User: The target is the nucleoid protein H-NS from Betaproteobacteria: MDLSKLDFAGLQNLKADVEAEMKRREQEERTKAKKQIMELARTYGLNLEEVLTKVSAGSARKSAEAKFRHPSRPDITWSGRGRKPAWVQEHLDGGGALQDLAI
The starting binder is an antibody Fv: VH: QVQLVQSGAEVKKPGASVKVSCKASGYTLTDKGKHWVRQAPGQGLEWMGRIGLDEGSLKYAPRLQDRVTMTRDTSTSTVYMELSSLRSEDTAVYYCARLTSTGRGGEDYWGQGTTVTVSS VL: DVVMTQSPLSLPVTLGQPASISCKSSQSLSDSDGSIFLNWFQQRPGQSPRRLIYEGSSLDSGVPDRFSGSGSGTDFTLKISRVEAEDVGVYYCMQLLFTPLTFGQGTRLEIK
How does it sit on the target?

Model: It has no reliably predicted position. All structures and changes in binding here come from computation, not measurement. HC and LC mark the binder's heavy and light chains, each numbered sequentially.

User: Trial 1 makes LC D31K, S32K and F37H. Does the binder attach better?

Model: No, it is predicted to attach less well. CDR-L1 gains positive charge and trades a phenyl ring for a more polar one, but neither version settles into a pose that could explain the result.

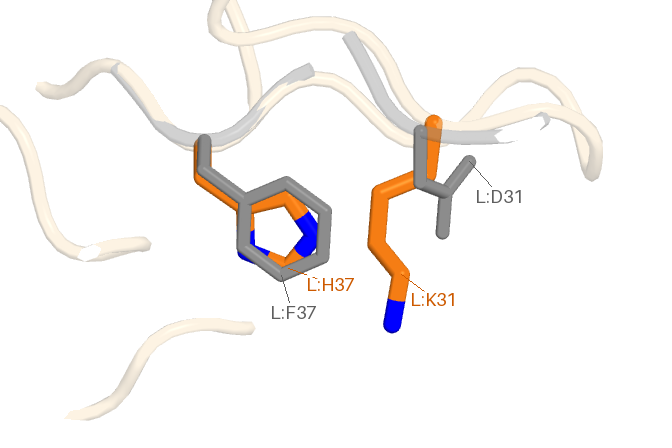
LC F37H and D31K, with no target residue near enough to draw; close-ups show old side chains in gray, new ones in orange and target residues in blue. Each close-up shows one of several predicted models, with close polar atoms joined by dashes; the text goes by what most predictions agree on, which may be fewer bonds.

User: Trial 2 is HC S101E with LC D33M and L96I. Is binding up, down or flat?

Model: Down, as modelled. CDR-H3 gains an acid, CDR-L1 loses one, and a CDR-L3 side chain changes its branching. The placement remains uncertain, so no contact can be blamed.

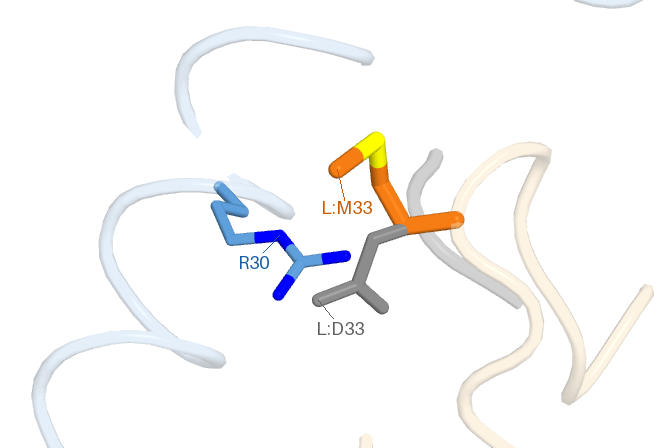
LC D33M with target R30.

User: What is the verdict on trial 3, HC L99Q and R104D with LC S35E: help, hindrance or neither?

Model: A predicted hindrance. CDR-H3 loses a hydrophobic side chain, and both it and CDR-L1 become more negative. There are no dependable contacts to interpret.

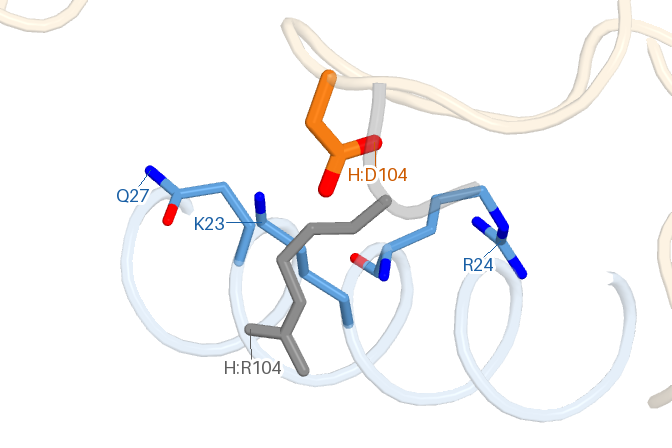
HC R104D with target K23, R24 and Q27.

User: Does trial 4, HC R50D and T102R with LC F37W and F98T, improve attachment?

Model: No, computed attachment is weaker. A charge reverses in CDR-H2 and another appears in CDR-H3, while one LC ring grows and another disappears. Without a settled pose, the cause stays open.

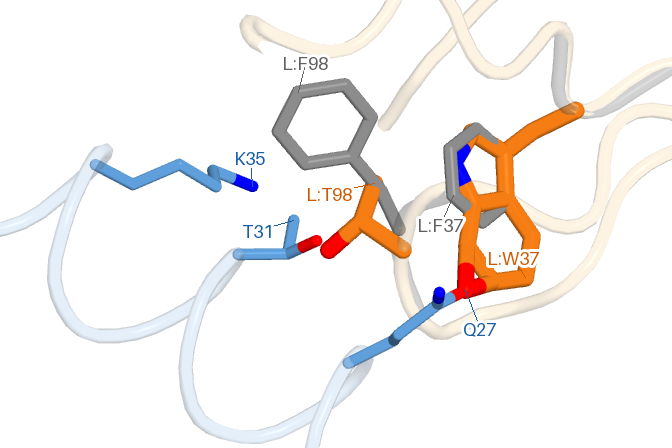
LC F37W and F98T with target Q27, T31 and K35.

User: Up, down or flat for trial 5, HC L99I?

Model: Flat, by prediction. The CDR-H3 isoleucine only grazes target G95, which may be why reshaping this side chain matters little.

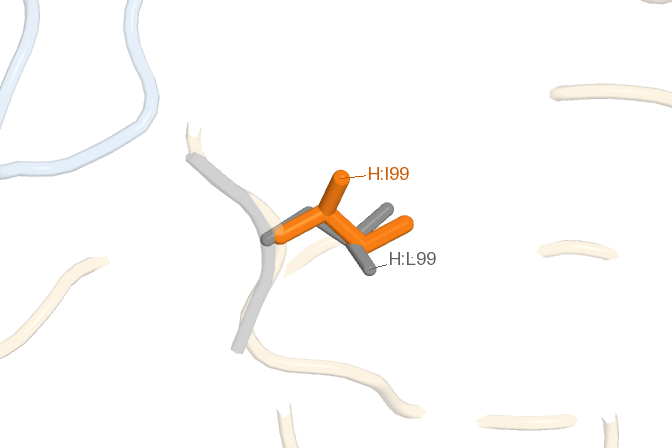
HC L99I, with no target residue near enough to draw.

User: Does trial 6, HC H35N and R50S with LC S35Q and T99W, help or hinder?

Model: It is expected to hinder binding. Side chains shrink in CDR-H1 and CDR-H2 and grow in CDR-L1 and CDR-L3, but no trustworthy interface emerges to show which matters.

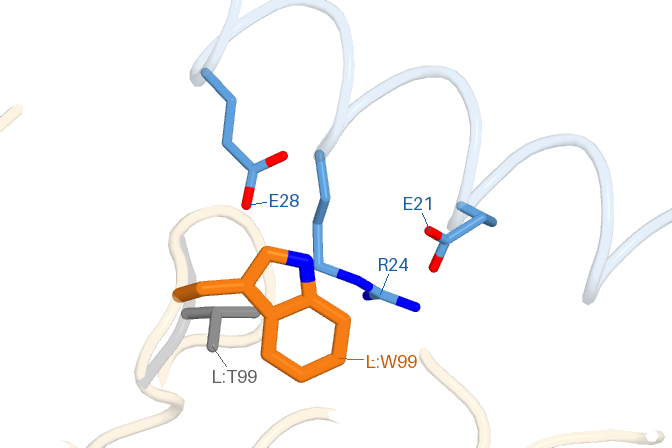
LC T99W with target E21, R24 and E28.

User: Trial 7 combines HC R50S, T102K and R104N with LC L97W. Does it attach better?

Model: No, less well in the model. CDR-H2 loses a positive charge, CDR-H3 relocates one, and CDR-L3 gains a bulky ring. The pose is again too uncertain to supply a reason.

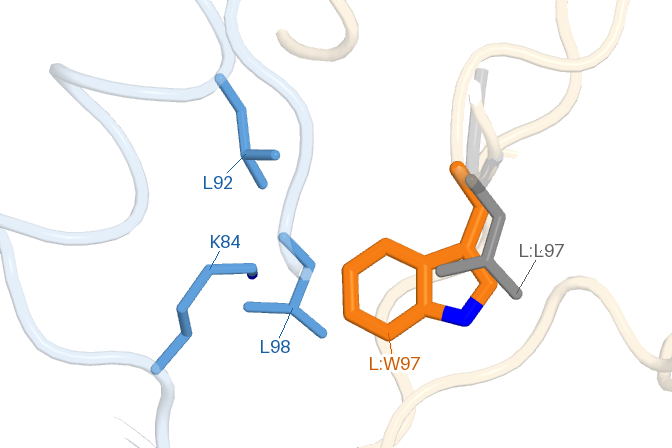
LC L97W with target K84, L92 and L98.

User: Which way does binding move in trial 8, HC R104K?

Model: Predicted binding is about flat. Lysine keeps the positive charge in CDR-H3 and just brushes target D93. The starting design remains the current lead.

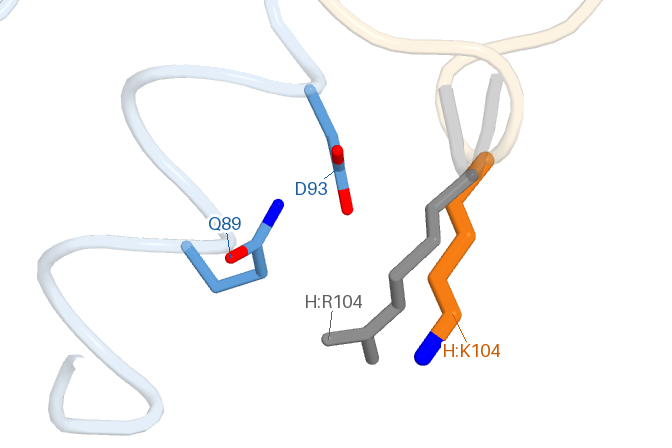
HC R104K with target Q89 and D93.

User: And the verdict on trial 9, LC L96M?

Model: A help to predicted binding, and it becomes the current lead. The previously unplaced binder now has a defined pose, with this CDR-L3 methionine resting against target G95. Glycine leaves its backbone exposed, and a flexible, unbranched side chain may fit against it better than leucine.

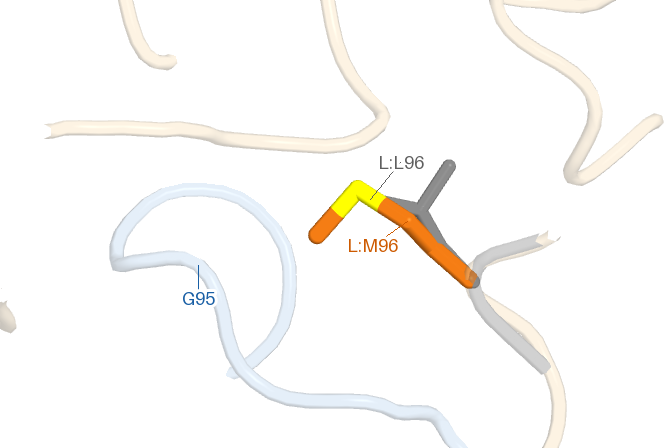
LC L96M with target G95.

User: Trial 10 adds HC R104Y with LC D31F and S32N. Is attachment better?

Model: Yes, it is predicted to be, and all three carry forward. In CDR-L1, D31 forms a salt bridge with target K84 and touches target L98. LC F31 gives up the bridge but lies against target F68, W78, G80 and L98, a largely nonpolar patch that plausibly suits a ring.

LC N32 keeps serine's hydrogen bond to the target G80 backbone. HC Y104 retains arginine's contact with target D93 but not Q89. No substitution can take the credit alone.

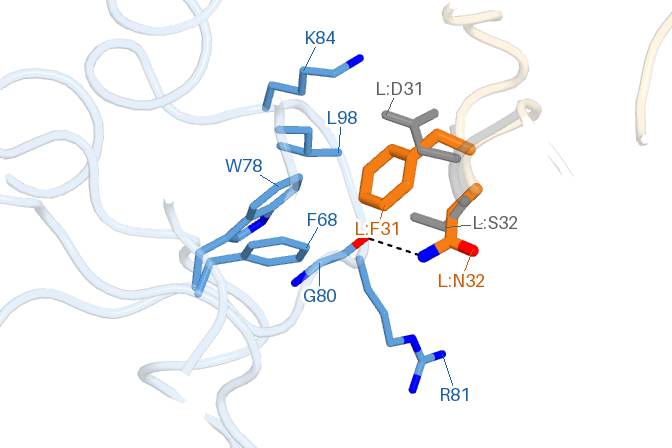
LC D31F and S32N with target F68, W78, G80, R81, K84 and L98.

User: Trial 11 is HC K59V and Y104L with LC L97V and T99V. Up, down or flat?

Model: Far down in the prediction, and the defined pose is lost. In the current lead, HC K59 and Y104 touch target D100 and D93 respectively, LC L97 lies along target L98 and Q99, and LC T99 hydrogen-bonds to target D100. Offering those acids only hydrocarbon may be costly, since valine has neither lysine's charge nor threonine's hydroxyl.

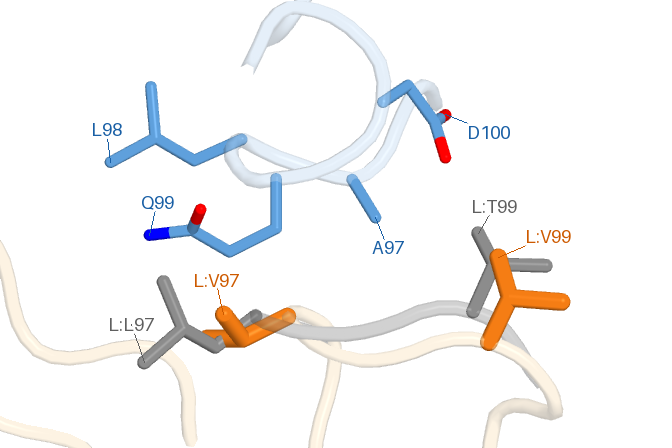
LC L97V and T99V with target A97, L98, Q99 and D100.

User: Is trial 12, LC L29V, L97Y, F98Y and T99S, a help, a hindrance or neither?

Model: A help, as computed, making this the current lead. LC Y97 keeps leucine's packing and its backbone hydrogen bond with target Q99, and adds a backbone bond with target L98 and another hydrogen bond to Q99. LC Y98 still meets target Q99, LC S99 preserves the bond to target D100, and LC position 29 makes no lasting contact either way. Closer pairing of CDR-L3 with the target may explain the gain, though no substitution is isolated.

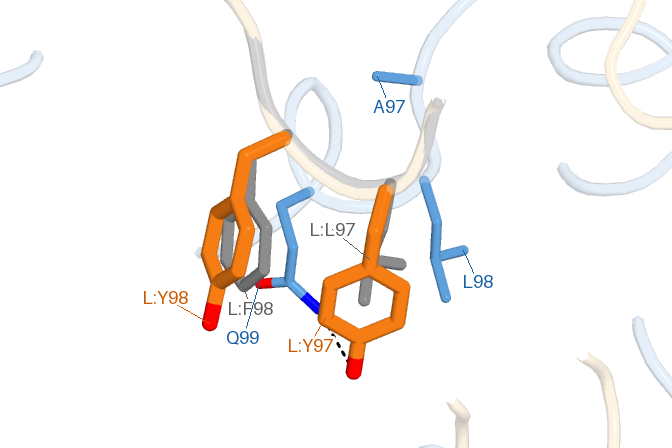
LC L97Y and F98Y with target A97, L98 and Q99.

User: Does it attach better after trial 13, HC L53F and Y104R with LC F31L?

Model: No, modelled attachment weakens. LC L31 reaches only target L98, losing the ring's contacts with target F68, W78 and G80. HC R104 gains a salt bridge to target D93 and touches Q89, while HC position 53 stays unengaged. The lost aromatic packing may outweigh both the bridge and new contacts elsewhere.

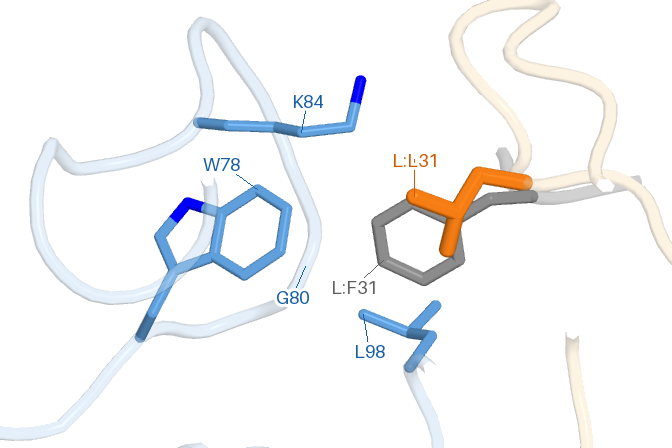
LC F31L with target W78, G80, K84 and L98.

User: Trial 14 makes HC G56Y, G103N and D108G with LC S35W. Up, down or flat?

Model: Up, by prediction, and all four join the current lead. LC S35 hydrogen-bonds to target K84, whereas tryptophan spreads across target W78, K84, L92 and L98. In CDR-H2, HC Y56 reaches target loop residues P71 and S72, where glycine has no steady contact. HC positions 103 and 108 hold no contact before or after.

The added ring surfaces probably help, although the effects cannot be separated. Elsewhere, a salt bridge forms between HC K59 and target D100, while one between LC D33 and target K84 disappears.

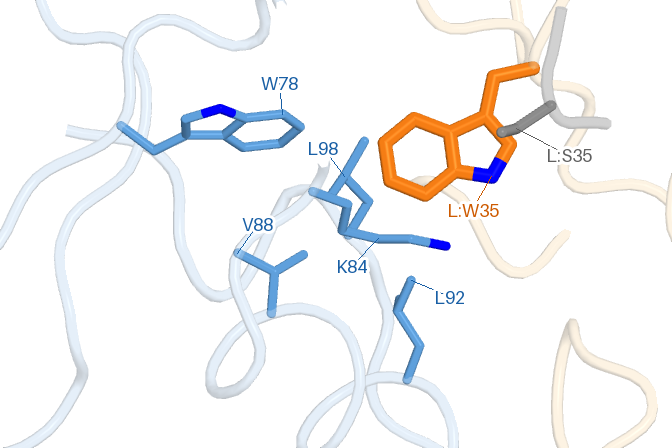
LC S35W with target W78, K84, V88, L92 and L98.

User: What is the verdict on trial 15, HC H35F?

Model: Neither help nor hindrance in the model, so the current lead stays. This CDR-H1 histidine touches target G95 and hydrogen-bonds to its backbone. Phenylalanine contacts target G94 and G95 but cannot make that bond. The pose shifts, and new hydrogen bonds to target E90, H91 and G95 may offset the lost bond and lost CDR-H3 packing.

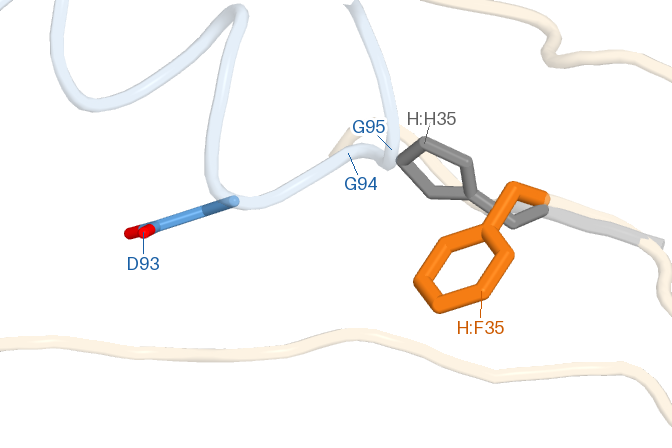
HC H35F with target D93, G94 and G95.

User: Does trial 16, HC S101R, improve attachment?

Model: No, it is predicted to attach far less well. The small CDR-H3 serine skims target L92, whereas arginine brings positive charge near target K84, suggesting repulsion. HC R50 gains a salt bridge to target D100, but HC K32 and R50 lose contacts with target G94, and HC T102 loses its packing against target L92.

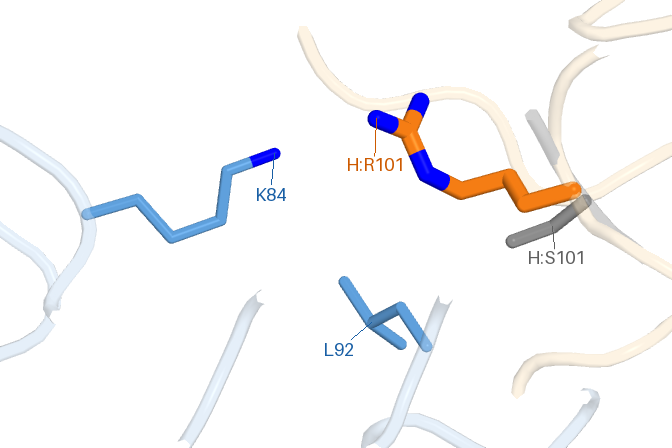
HC S101R with target K84 and L92.

User: Up, down or flat for trial 17, HC K32Q with LC S58K and Y97R?

Model: Down, as computed. LC R97 keeps the backbone bonds to target L98 and Q99 but loses tyrosine's packing against L98. HC Q32 only grazes target G94, which lysine rests against, and LC position 58 in CDR-L2 stays unengaged. Reduced packing may be responsible, despite new hydrogen bonds elsewhere.

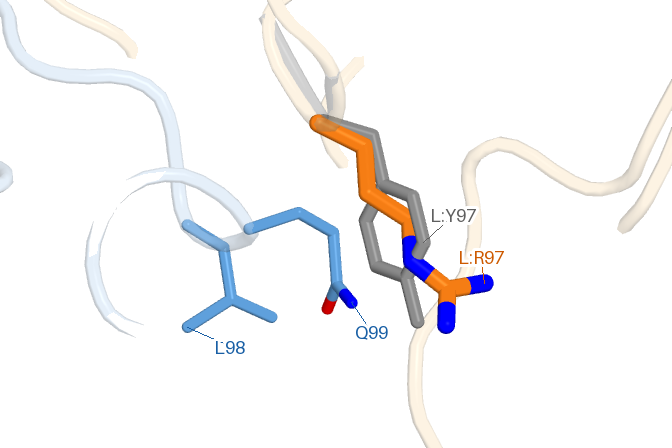
LC Y97R with target L98 and Q99.

User: Which design is best overall?

Model: The trial 14 design, predicted to bind far better than the start, with a confidently modelled interface. It carries HC G56Y, G103N, R104Y and D108G, and LC L29V, D31F, S32N, S35W, L96M, L97Y, F98Y and T99S.

Its sequence is: VH: QVQLVQSGAEVKKPGASVKVSCKASGYTLTDKGKHWVRQAPGQGLEWMGRIGLDEYSLKYAPRLQDRVTMTRDTSTSTVYMELSSLRSEDTAVYYCARLTSTNYGGEGYWGQGTTVTVSS VL: DVVMTQSPLSLPVTLGQPASISCKSSQSVSFNDGWIFLNWFQQRPGQSPRRLIYEGSSLDSGVPDRFSGSGSGTDFTLKISRVEAEDVGVYYCMQMYYSPLTFGQGTRLEIK

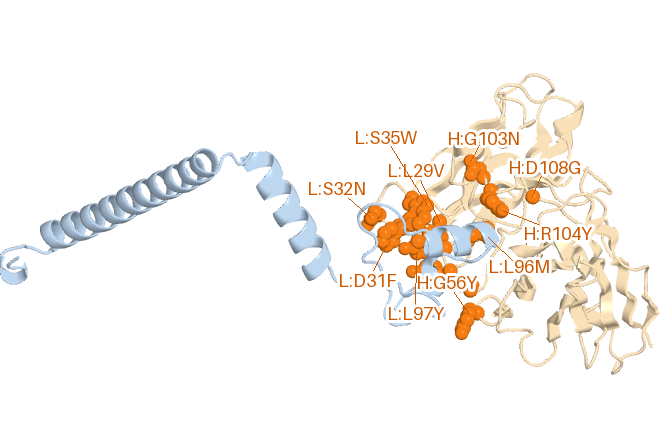
The final complex, with the target pale blue, the binder pale orange and side chains that differ from the start as orange spheres.

User: What does this target want from a binder?

Model: The predictions favor aromatic side chains in CDR-L1, where F31, W35 and F37 together cover target F68, W78, L92 and L98. In CDR-L3, they favor flexible M96 against target G95, the only gain traced to a single substitution. Beside it, LC Y97 pairs with the backbone of target L98 and Q99, and LC S99 offers a hydroxyl to target D100.

On the HC side, H35 and R50 donate hydrogen bonds to the target's exposed backbone around G94 and G95, though phenylalanine is tolerated at HC 35. HC K59 pairs with target D100, HC T102 and Y104 meet target D93, and HC Y56 lays a ring against target P71 and S72.

The clearest thing to avoid is arginine at HC 101, near target K84. Less certainly, because those substitutions come in groups, the predictions disfavor removing the rings at LC 31 and 97 or stripping polar groups from the residues facing target D93 and D100.